Target, SlyX protein from Rhodobacterales: MPKYNETFELSVEDVDLIETALRQTKSELAGQMVEQDEVDEEVDQSVRQIHDLLGRLHNQKVFYRPHQQPYIGG

Starting antibody Fv, numbered sequentially along each chain: VH: EVKLVESGGGLVQPGGSLRLSCATSGFTFKGSAMAWVRQPPGKALEWLAFIRYKFRGYTTDYSASVKGRFTISRDNSQSILYLQMNTLRAEDSATYYCARALFIIILMKYWGQGTLVTVSA VL: QVLMTQTPLSLPVSLGDQASISCRSSQSLVDDSEDTYLEWYLQKPGQSPKLLIYKVSNRFSGVPDRFSGSGSGTDFTLKISRVEAEDLGVYYCFQGTHLPPTFGGGTKLEIK

Co-folded model of the target and the binder:
């Protein structure tokens, strides 16, 4: 059975770069939504996916701060 | 040209009911989120309710002040937004605005002219 | 519920003046994706509100560049570089970060 690498090794610095790119893309797509008369399904779905991913990346970065631990529930 | 026109306001006694309508044109209604906002005479704006669009399943949210008493709904075939107001109270007296909105950023791009609701004995 | 406090409540100006309106929130308006959903609306006398600024500093289509928004976290400012007669009315800040979304109490821009 082939071994699959189902995880990625990223530094906090790598995640920061990814977040910056995602915020830029989200900002551009949200601007399209604001200026258009109808929400494009593809744009809406992309904005939602980026929003959710940014939230997950933010929450995961909290666990990589060795001097500060989440008090309640992680 | 985007147009939103509210109607159905008027004088009603406490405990009564009204249904507000917002007729829309100039945009694809079923692809737009919609909101109701009210303003008592001489007072600040208050957001009341939000209804999402087709790709979000037309789900709704309400302010605590109206939840359980007011129902936001939409007729996508006629491009009309509704607000059913039950168990009206004196503090519900206000001008009621409909607005075309976005979901993610809850931003109200275009507003109607408003319809006045007066609740008094 | 997030409290939005606007100052001043009334701002008398002469035409051509610079105007500055403050909005402060009781909680940070930065969400988990690091977006800030702070908006400004203008309600001219006898009219319905109109969107001016979204996401702190973005002007909506058709809004003159004499309007600018700034700020972060809990403190936000709307500036009008040269007030014109069409700018008179009540300005509201609005937060869309936290449910329920909330308006500020309003700032009336009026002639001295």
């Amino acid at each position: 059975m082939p071994k699959y690498n189902e995880t990625f090794e990223l530094s906090v610095e790598d995640v920061d770069l990814i977040e910056t790119a995602l915020r830029q893309t989200k900002s551009e797509l949200a601007g399209q939504m604001v200026e258009q008369d109808e929400v494009d399904e593809e744009v809406d779905q992309s904005v939602r996916q980026i929003h959710d991913l940014l939230g997950r990346l933010h929450n995961q970065k909290v666990f990589y701060r060795p001097h500060q631990q989440p008090y309640i529930g992680g | 040209e985007v147009k939103l026109v509210e109607s159905g306001g008027g004088l009603v006694q406490p405990g009564g009911s009204l249904r507000l309508s917002c007729a829309t044109s100039g945009f694809t209604f079923k692809g737009s989120a919609m909101a109701w906002v009210r303003q008592p005479p001489g007072k600040a704006l208050e957001w009341l309710a939000f209804i999402r669009y087709k790709f979000r399943g037309y789900t709704t949210d309400y302010s605590a002040s109206v939840k359980g008493r007011f129902t936001i709904s939409r007729d996508n075939s006629q491009s009309i937004l509704y607000l059913q107001m039950n168990t009206l109270r004196a503090e519900d007296s206000a001008t009621y605005y409909c607005a075309r909105a976005l979901f993610i950023i809850i931003l109200m791009k275009y507003w109607g002219q408003g319809t006045l609701v007066t609740v008094s004995a | 519920q997030v409290l939005m406090t606007q100052t001043p409540l009334s701002l008398p100006v002469s035409l051509g003046d610079q105007a500055s309106i403050s909005c402060r929130s009781s909680q940070s308006l930065v969400d988990d994706s690091e977006d800030t959903y702070l908006e400004w609306y203008l309600q001219k006398p006898g009219q319905s509100p109109k969107l001016l600024i979204y996401k702190v500093s973005n002007r909506f289509s058709g809004v003159p560049d004499r309007f600018s928004g700034s700020g972060s976290g809990t403190d936000f400012t709307l500036k009008i570089s040269r007030v014109e007669a069409e700018d008179l009315g009540v300005y509201y800040c609005f937060q869309g970060t936290h449910l329920p979304p909330t308006f500020g109490g309003g700032t009336k821009l009026e002639i001295k």

All structures and outcomes here are computed predictions, and none has been confirmed by experiment.

## Candidate 1

Are heavy-chain Y53Q and F55M predicted to weaken binding?

Result: No, they strengthen predicted binding, and both enter the parent sequence. In CDR-H2, Q53 keeps the tyrosine's hydrogen bond to target D44 but gives up its packing against V39 and D44. Heavy-chain M55 rests on target Q45, whereas the phenylalanine lay against E41. The binder shifts and gains contacts with target A30, E38 and D44, so flexible side chains may let it settle better than two rings do.

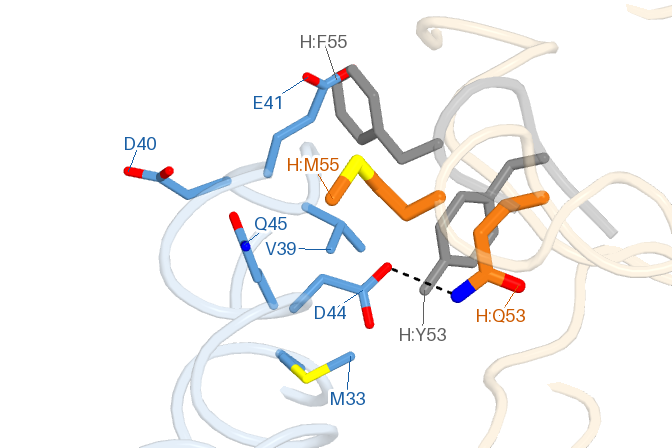
Heavy-chain Y53Q and F55M near target V39, E41, D44 and Q45, with old side chains gray, new ones orange and target residues blue. In every panel, a dashed line is a polar contact in that particular model; the discussion ignores those that don't recur across predictions.

## Candidate 2

Do heavy-chain L107G and light-chain Y54I make a better predicted binder?

Result: No, a far worse one. Both original residues lie against target V34, and the tyrosine also hydrogen-bonds to E35. The mutant cannot be placed reliably, but stripping hydrophobic cover from V34 is a plausible cause.

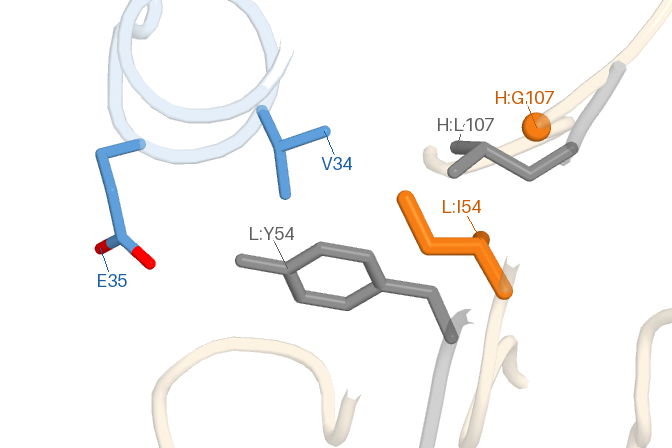
Heavy-chain L107G and light-chain Y54I beside target V34 and E35.

## Candidate 3

Would you expect heavy-chain L102M and F103K to loosen the binder's hold?

Result: Yes, the modelled hold loosens. In the parent sequence's CDR-H3, L102 sits against target M33 and V34, while F103 only grazes M33 and D44. The new contacts are uncertain, though a charge beside this nonpolar patch may be unwelcome.

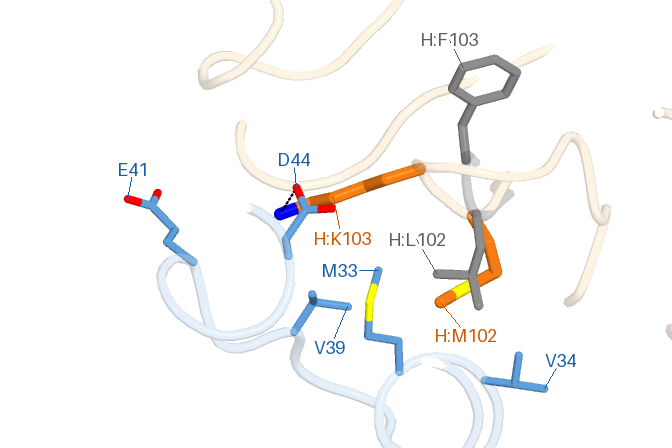
Heavy-chain L102M and F103K near target M33, V34 and D44.

## Candidate 4

Any predicted binding penalty from heavy-chain F27Y and I104F with light-chain D32E and Y54F?

Result: Essentially none, and no bonus either, so the parent sequence stays. Heavy-chain 27 and light-chain 32 remain peripheral, and heavy-chain F104 only brushes target H51, where isoleucine packed. Light-chain F54 loses the hydrogen bond to target E35 but still covers V34, suggesting that the ring matters more than the hydroxyl.

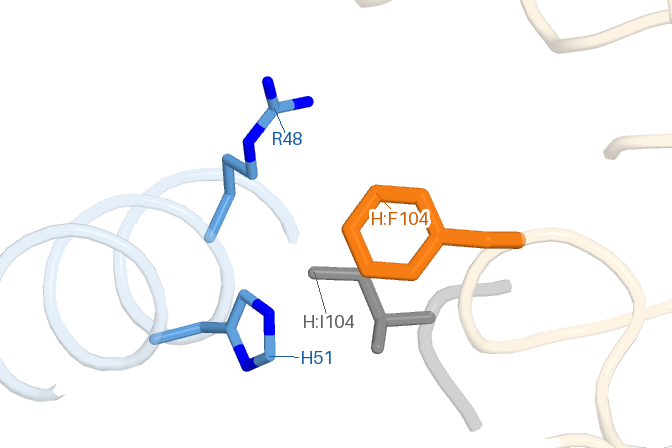
Heavy-chain I104F beside target R48 and H51.

## Candidate 5

Do heavy-chain M55L and K109D with light-chain S33Q and E34W weaken predicted binding?

Result: Yes, they do. In the parent sequence, heavy-chain M55 meets target Q45, and light-chain S33 hydrogen-bonds to target R23, K26 and H51. No reliable structure emerges for the mutant. However, aspartate cannot donate heavy-chain K109's hydrogen bonds to the target backbone, nor can tryptophan keep light-chain E34's salt bridge with target R23.

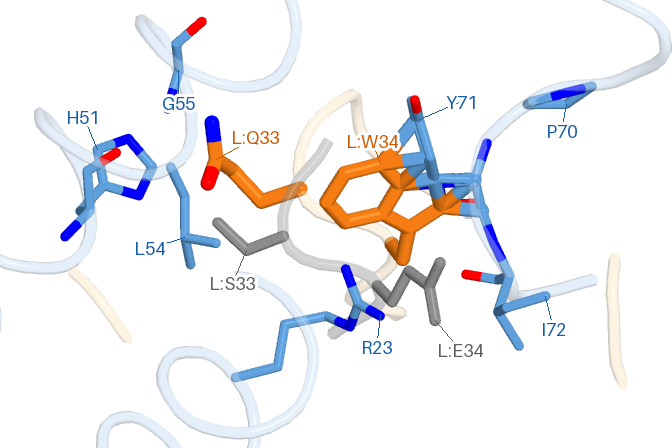
Light-chain S33Q and E34W near target R23, H51 and L54.

## Candidate 6

Do heavy-chain T28N and light-chain Y54D improve the binder?

Result: No, it is predicted to bind worse. The threonine hydrogen-bonds to target E38, and the tyrosine contacts V34 and E35. The new arrangement is uncertain, but aspartate could both uncover target V34 and repel E35.

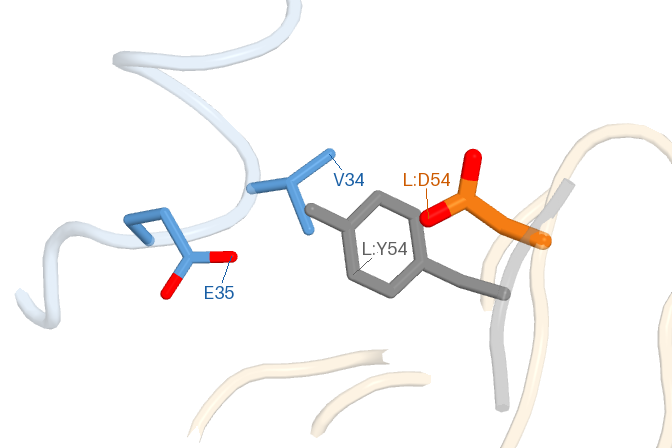
Light-chain Y54D beside target V34 and E35.

## Candidate 7

Would you expect heavy-chain G31K and light-chain S33N to loosen the hold?

Result: No, they tighten the predicted hold, and both join the parent sequence. In CDR-H1, glycine hardly reaches target V39, whereas lysine lies along V39 and E41. In CDR-L1, asparagine keeps serine's hydrogen bonds to target K26 and H51, adds one to the H51 backbone and packs against H51 and L54. The fuller contact may outweigh the hydrogen bonds lost to target R23 and E35.

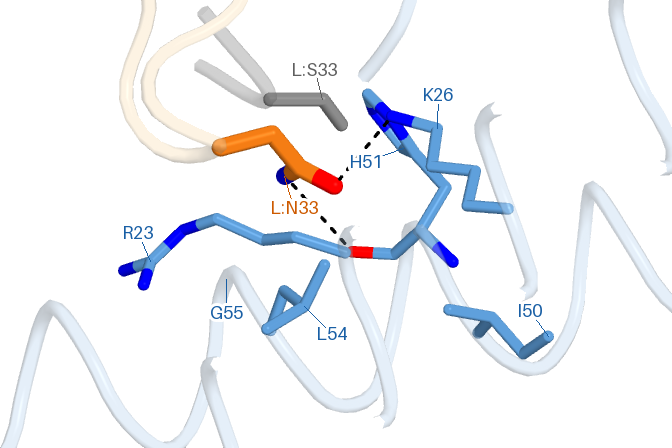
Light-chain S33N among target R23, K26, H51 and L54.

## Candidate 8

Any binding penalty from heavy-chain K54R, F103E and I104V with light-chain N33V?

Result: None; the prediction is a bonus, and all four enter the parent sequence. Heavy-chain R54 forms a salt bridge with target E41, where lysine had no lasting contact. Heavy-chain V104 meets target M33 and V47 instead of R48, H51 and G73. Light-chain V33 gives up asparagine's hydrogen bonds but stays against target H51 and L54, and its backbone bonds to R23.

Heavy-chain E103 loses the ring's contact with target I72 and sits near the like-charged D44. The salt bridge and nonpolar packing may offset that, but no mutation can be credited alone.

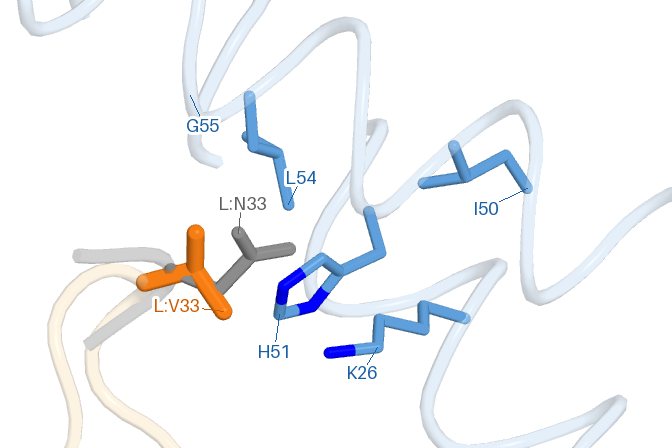
Light-chain N33V among target K26, H51 and L54.

## Candidate 9

Are heavy-chain K31Y and light-chain Y54M expected to weaken binding?

Result: Yes, they are. Heavy-chain Y31 contacts target V39 and E41 as lysine did. Light-chain M54 still touches target V34 but loses the bond to E35, and light-chain F60 and S61 also let go of E35. Losing the aromatic ring may unsettle this patch.

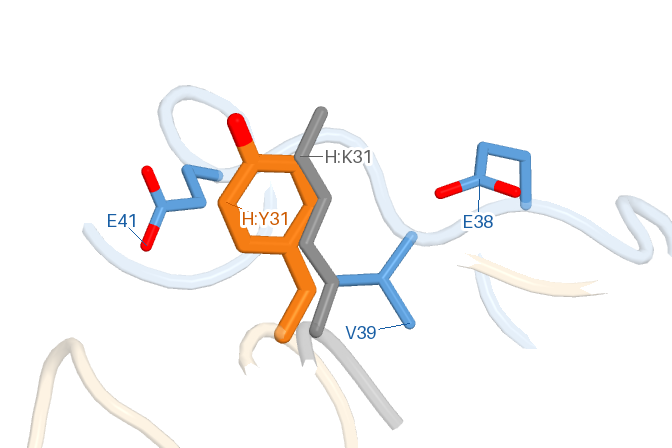
Heavy-chain K31Y beside target E38, V39 and E41.

## Candidate 10

Do heavy-chain R100S and light-chain G96F make a better predicted binder?

Result: No, a worse one. Serine, probably too short, loses arginine's hydrogen bond to the target D37 backbone. Light-chain 96 has no stable target contact either way, though added bulk could act indirectly. The binder shifts, and heavy-chain V104 leaves target M33 and V47 for H51.

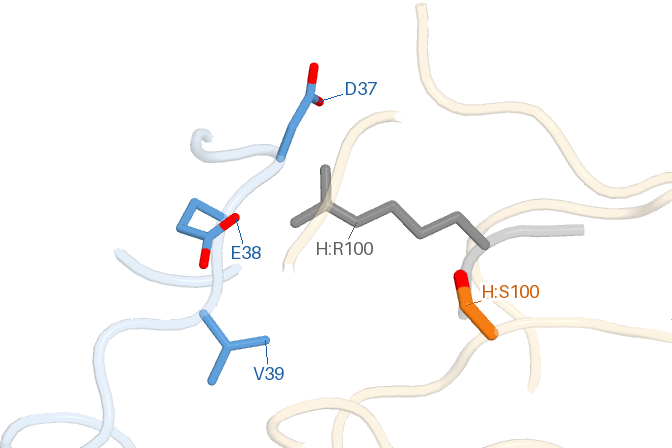
Heavy-chain R100S near target D37, E38 and V39.

## Candidate 11

Would you expect heavy-chain F27D, Q53H, K109Y and Y110R to loosen the hold?

Result: Yes, the computed hold loosens greatly. In the parent sequence, heavy-chain Q53 and Y110 hydrogen-bond to target D44 and D37 respectively, and K109 to the backbone of target M33, V34 and Q36. Without a trustworthy mutant structure, disruption of these bonds is only an inference. Heavy-chain D27 may also repel target D37 and E38, which phenylalanine skims.

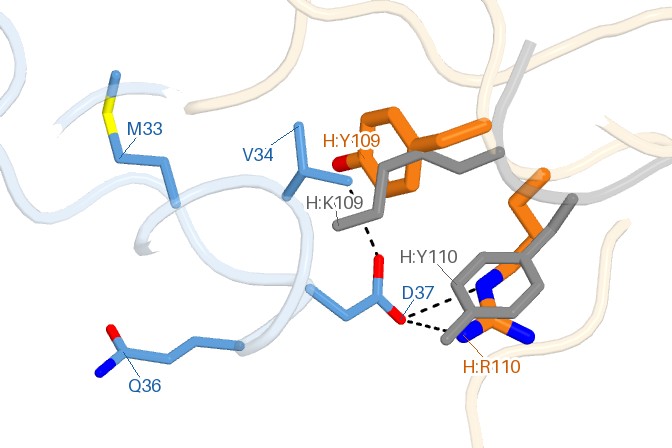
Heavy-chain K109Y and Y110R near target M33, V34, Q36 and D37.

## Candidate 12

Any predicted binding penalty from heavy-chain F27Y and light-chain Y37F?

Result: No clear penalty or bonus, and neither mutation is kept. Heavy-chain 27 stays at the fringe near target E38, and light-chain 37 loses only a faint contact with target K26. A hydroxyl seems to matter little at either site.

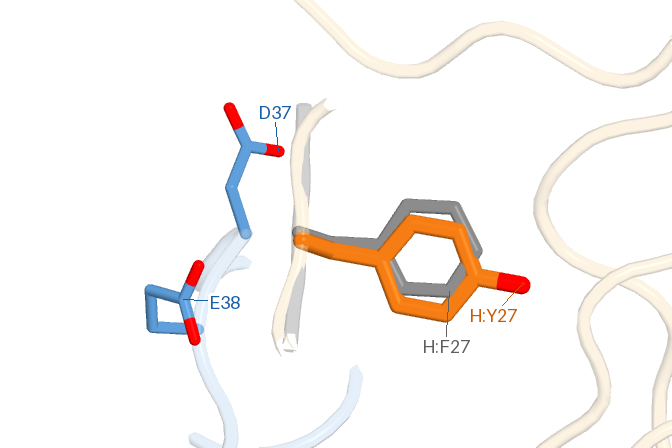
Heavy-chain F27Y beside target D37 and E38.

## Candidate 13

Do light-chain E34Q and T97Y weaken binding?

Result: No, predicted binding looks unaffected, and the parent sequence stands. Neutral glutamine loses the salt bridge to target R23, while light-chain 97 makes no consistent contact before or after. That bridge may be dispensable, or offset by a new one between heavy-chain E103 and target R48.

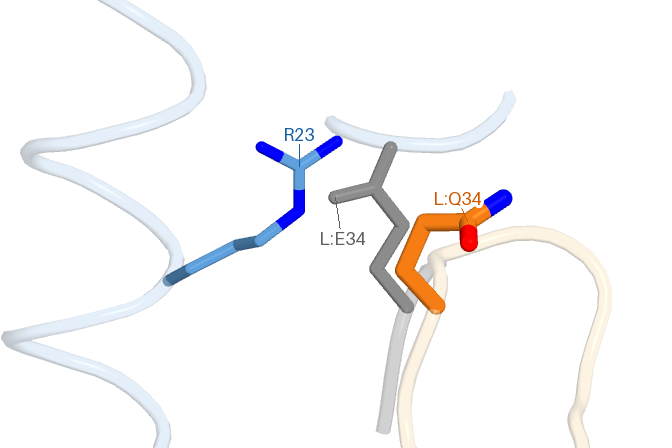
Light-chain E34Q beside target R23.

## Candidate 14

Do heavy-chain E103S and K109I make this a better binder?

Result: No, it is modelled as worse. Serine removes the like charge near target D44 and forms a backbone hydrogen bond with G73. Isoleucine, however, loses lysine's bonds to the backbone of target M33, V34 and Q36, and scarcely reaches V34. That loss is the likelier cause, consistent with the other candidates that replace heavy-chain K109.

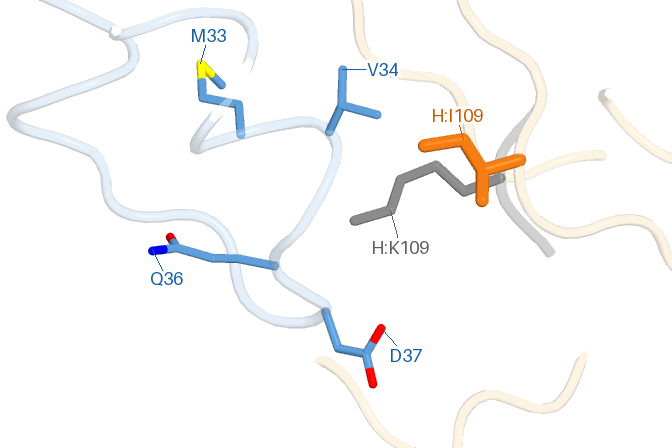
Heavy-chain K109I near target M33, V34, Q36 and D37.

## Candidate 15

Would you expect heavy-chain R100Y and I106Q to loosen the hold?

Result: No, the predicted hold is about unchanged, and neither mutation is kept. Tyrosine preserves arginine's hydrogen bond to the target D37 backbone, and heavy-chain 106 has no persistent contact in either form. Compared with serine in candidate 10, this suggests that reach matters more than charge at heavy-chain 100.

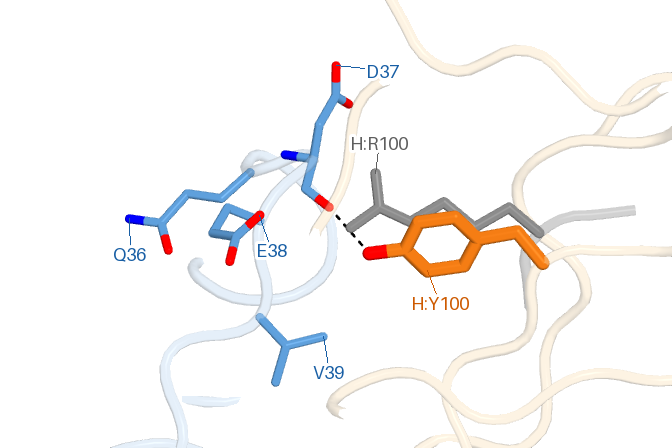
Heavy-chain R100Y near target Q36, D37, E38 and V39.

## The final design and what the predictions favor

Candidate 8 is the best overall, with far better predicted binding than the start and a moderately confident interface. It carries heavy-chain G31K, Y53Q, K54R, F55M, F103E and I104V, plus light-chain S33V.

Final sequence: VH: EVKLVESGGGLVQPGGSLRLSCATSGFTFKKSAMAWVRQPPGKALEWLAFIRQRMRGYTTDYSASVKGRFTISRDNSQSILYLQMNTLRAEDSATYYCARALEVIILMKYWGQGTLVTVSA VL: QVLMTQTPLSLPVSLGDQASISCRSSQSLVDDVEDTYLEWYLQKPGQSPKLLIYKVSNRFSGVPDRFSGSGSGTDFTLKISRVEAEDLGVYYCFQGTHLPPTFGGGTKLEIK

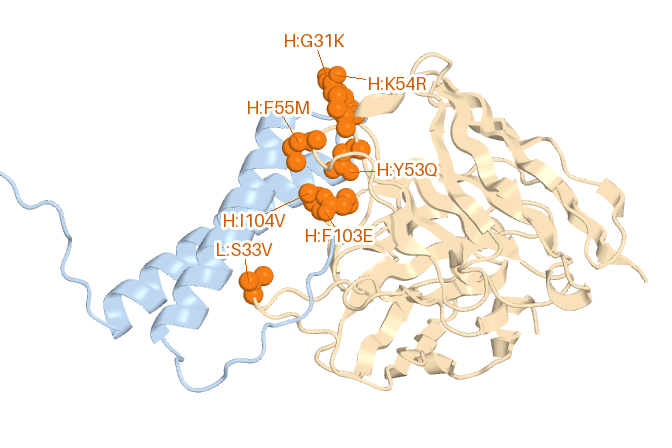
The whole final complex, with the target pale blue, the binder pale orange and side chains that differ from the start as orange spheres.

Because mutations always come in groups, preferences at single positions are inferences. The predictions favor hydrophobic cover around target M33 and V34, from heavy-chain L102, V104 and L107 and an aromatic ring at light-chain framework position 54. Where that target helix runs into a loop, they favor hydrogen bonds to its backbone from lysine at heavy-chain 109 and a long donor at heavy-chain 100.

Around acidic target E41 and D44, they favor flexible heavy-chain residues: basic K31 and R54, polar Q53 and nonpolar M55. At light-chain 33, they favor a compact side chain that packs against target H51 and L54.

The changes to avoid, on these predictions, are replacing heavy-chain K109, sharply shortening heavy-chain 100 or 107, and removing the ring at light-chain 54.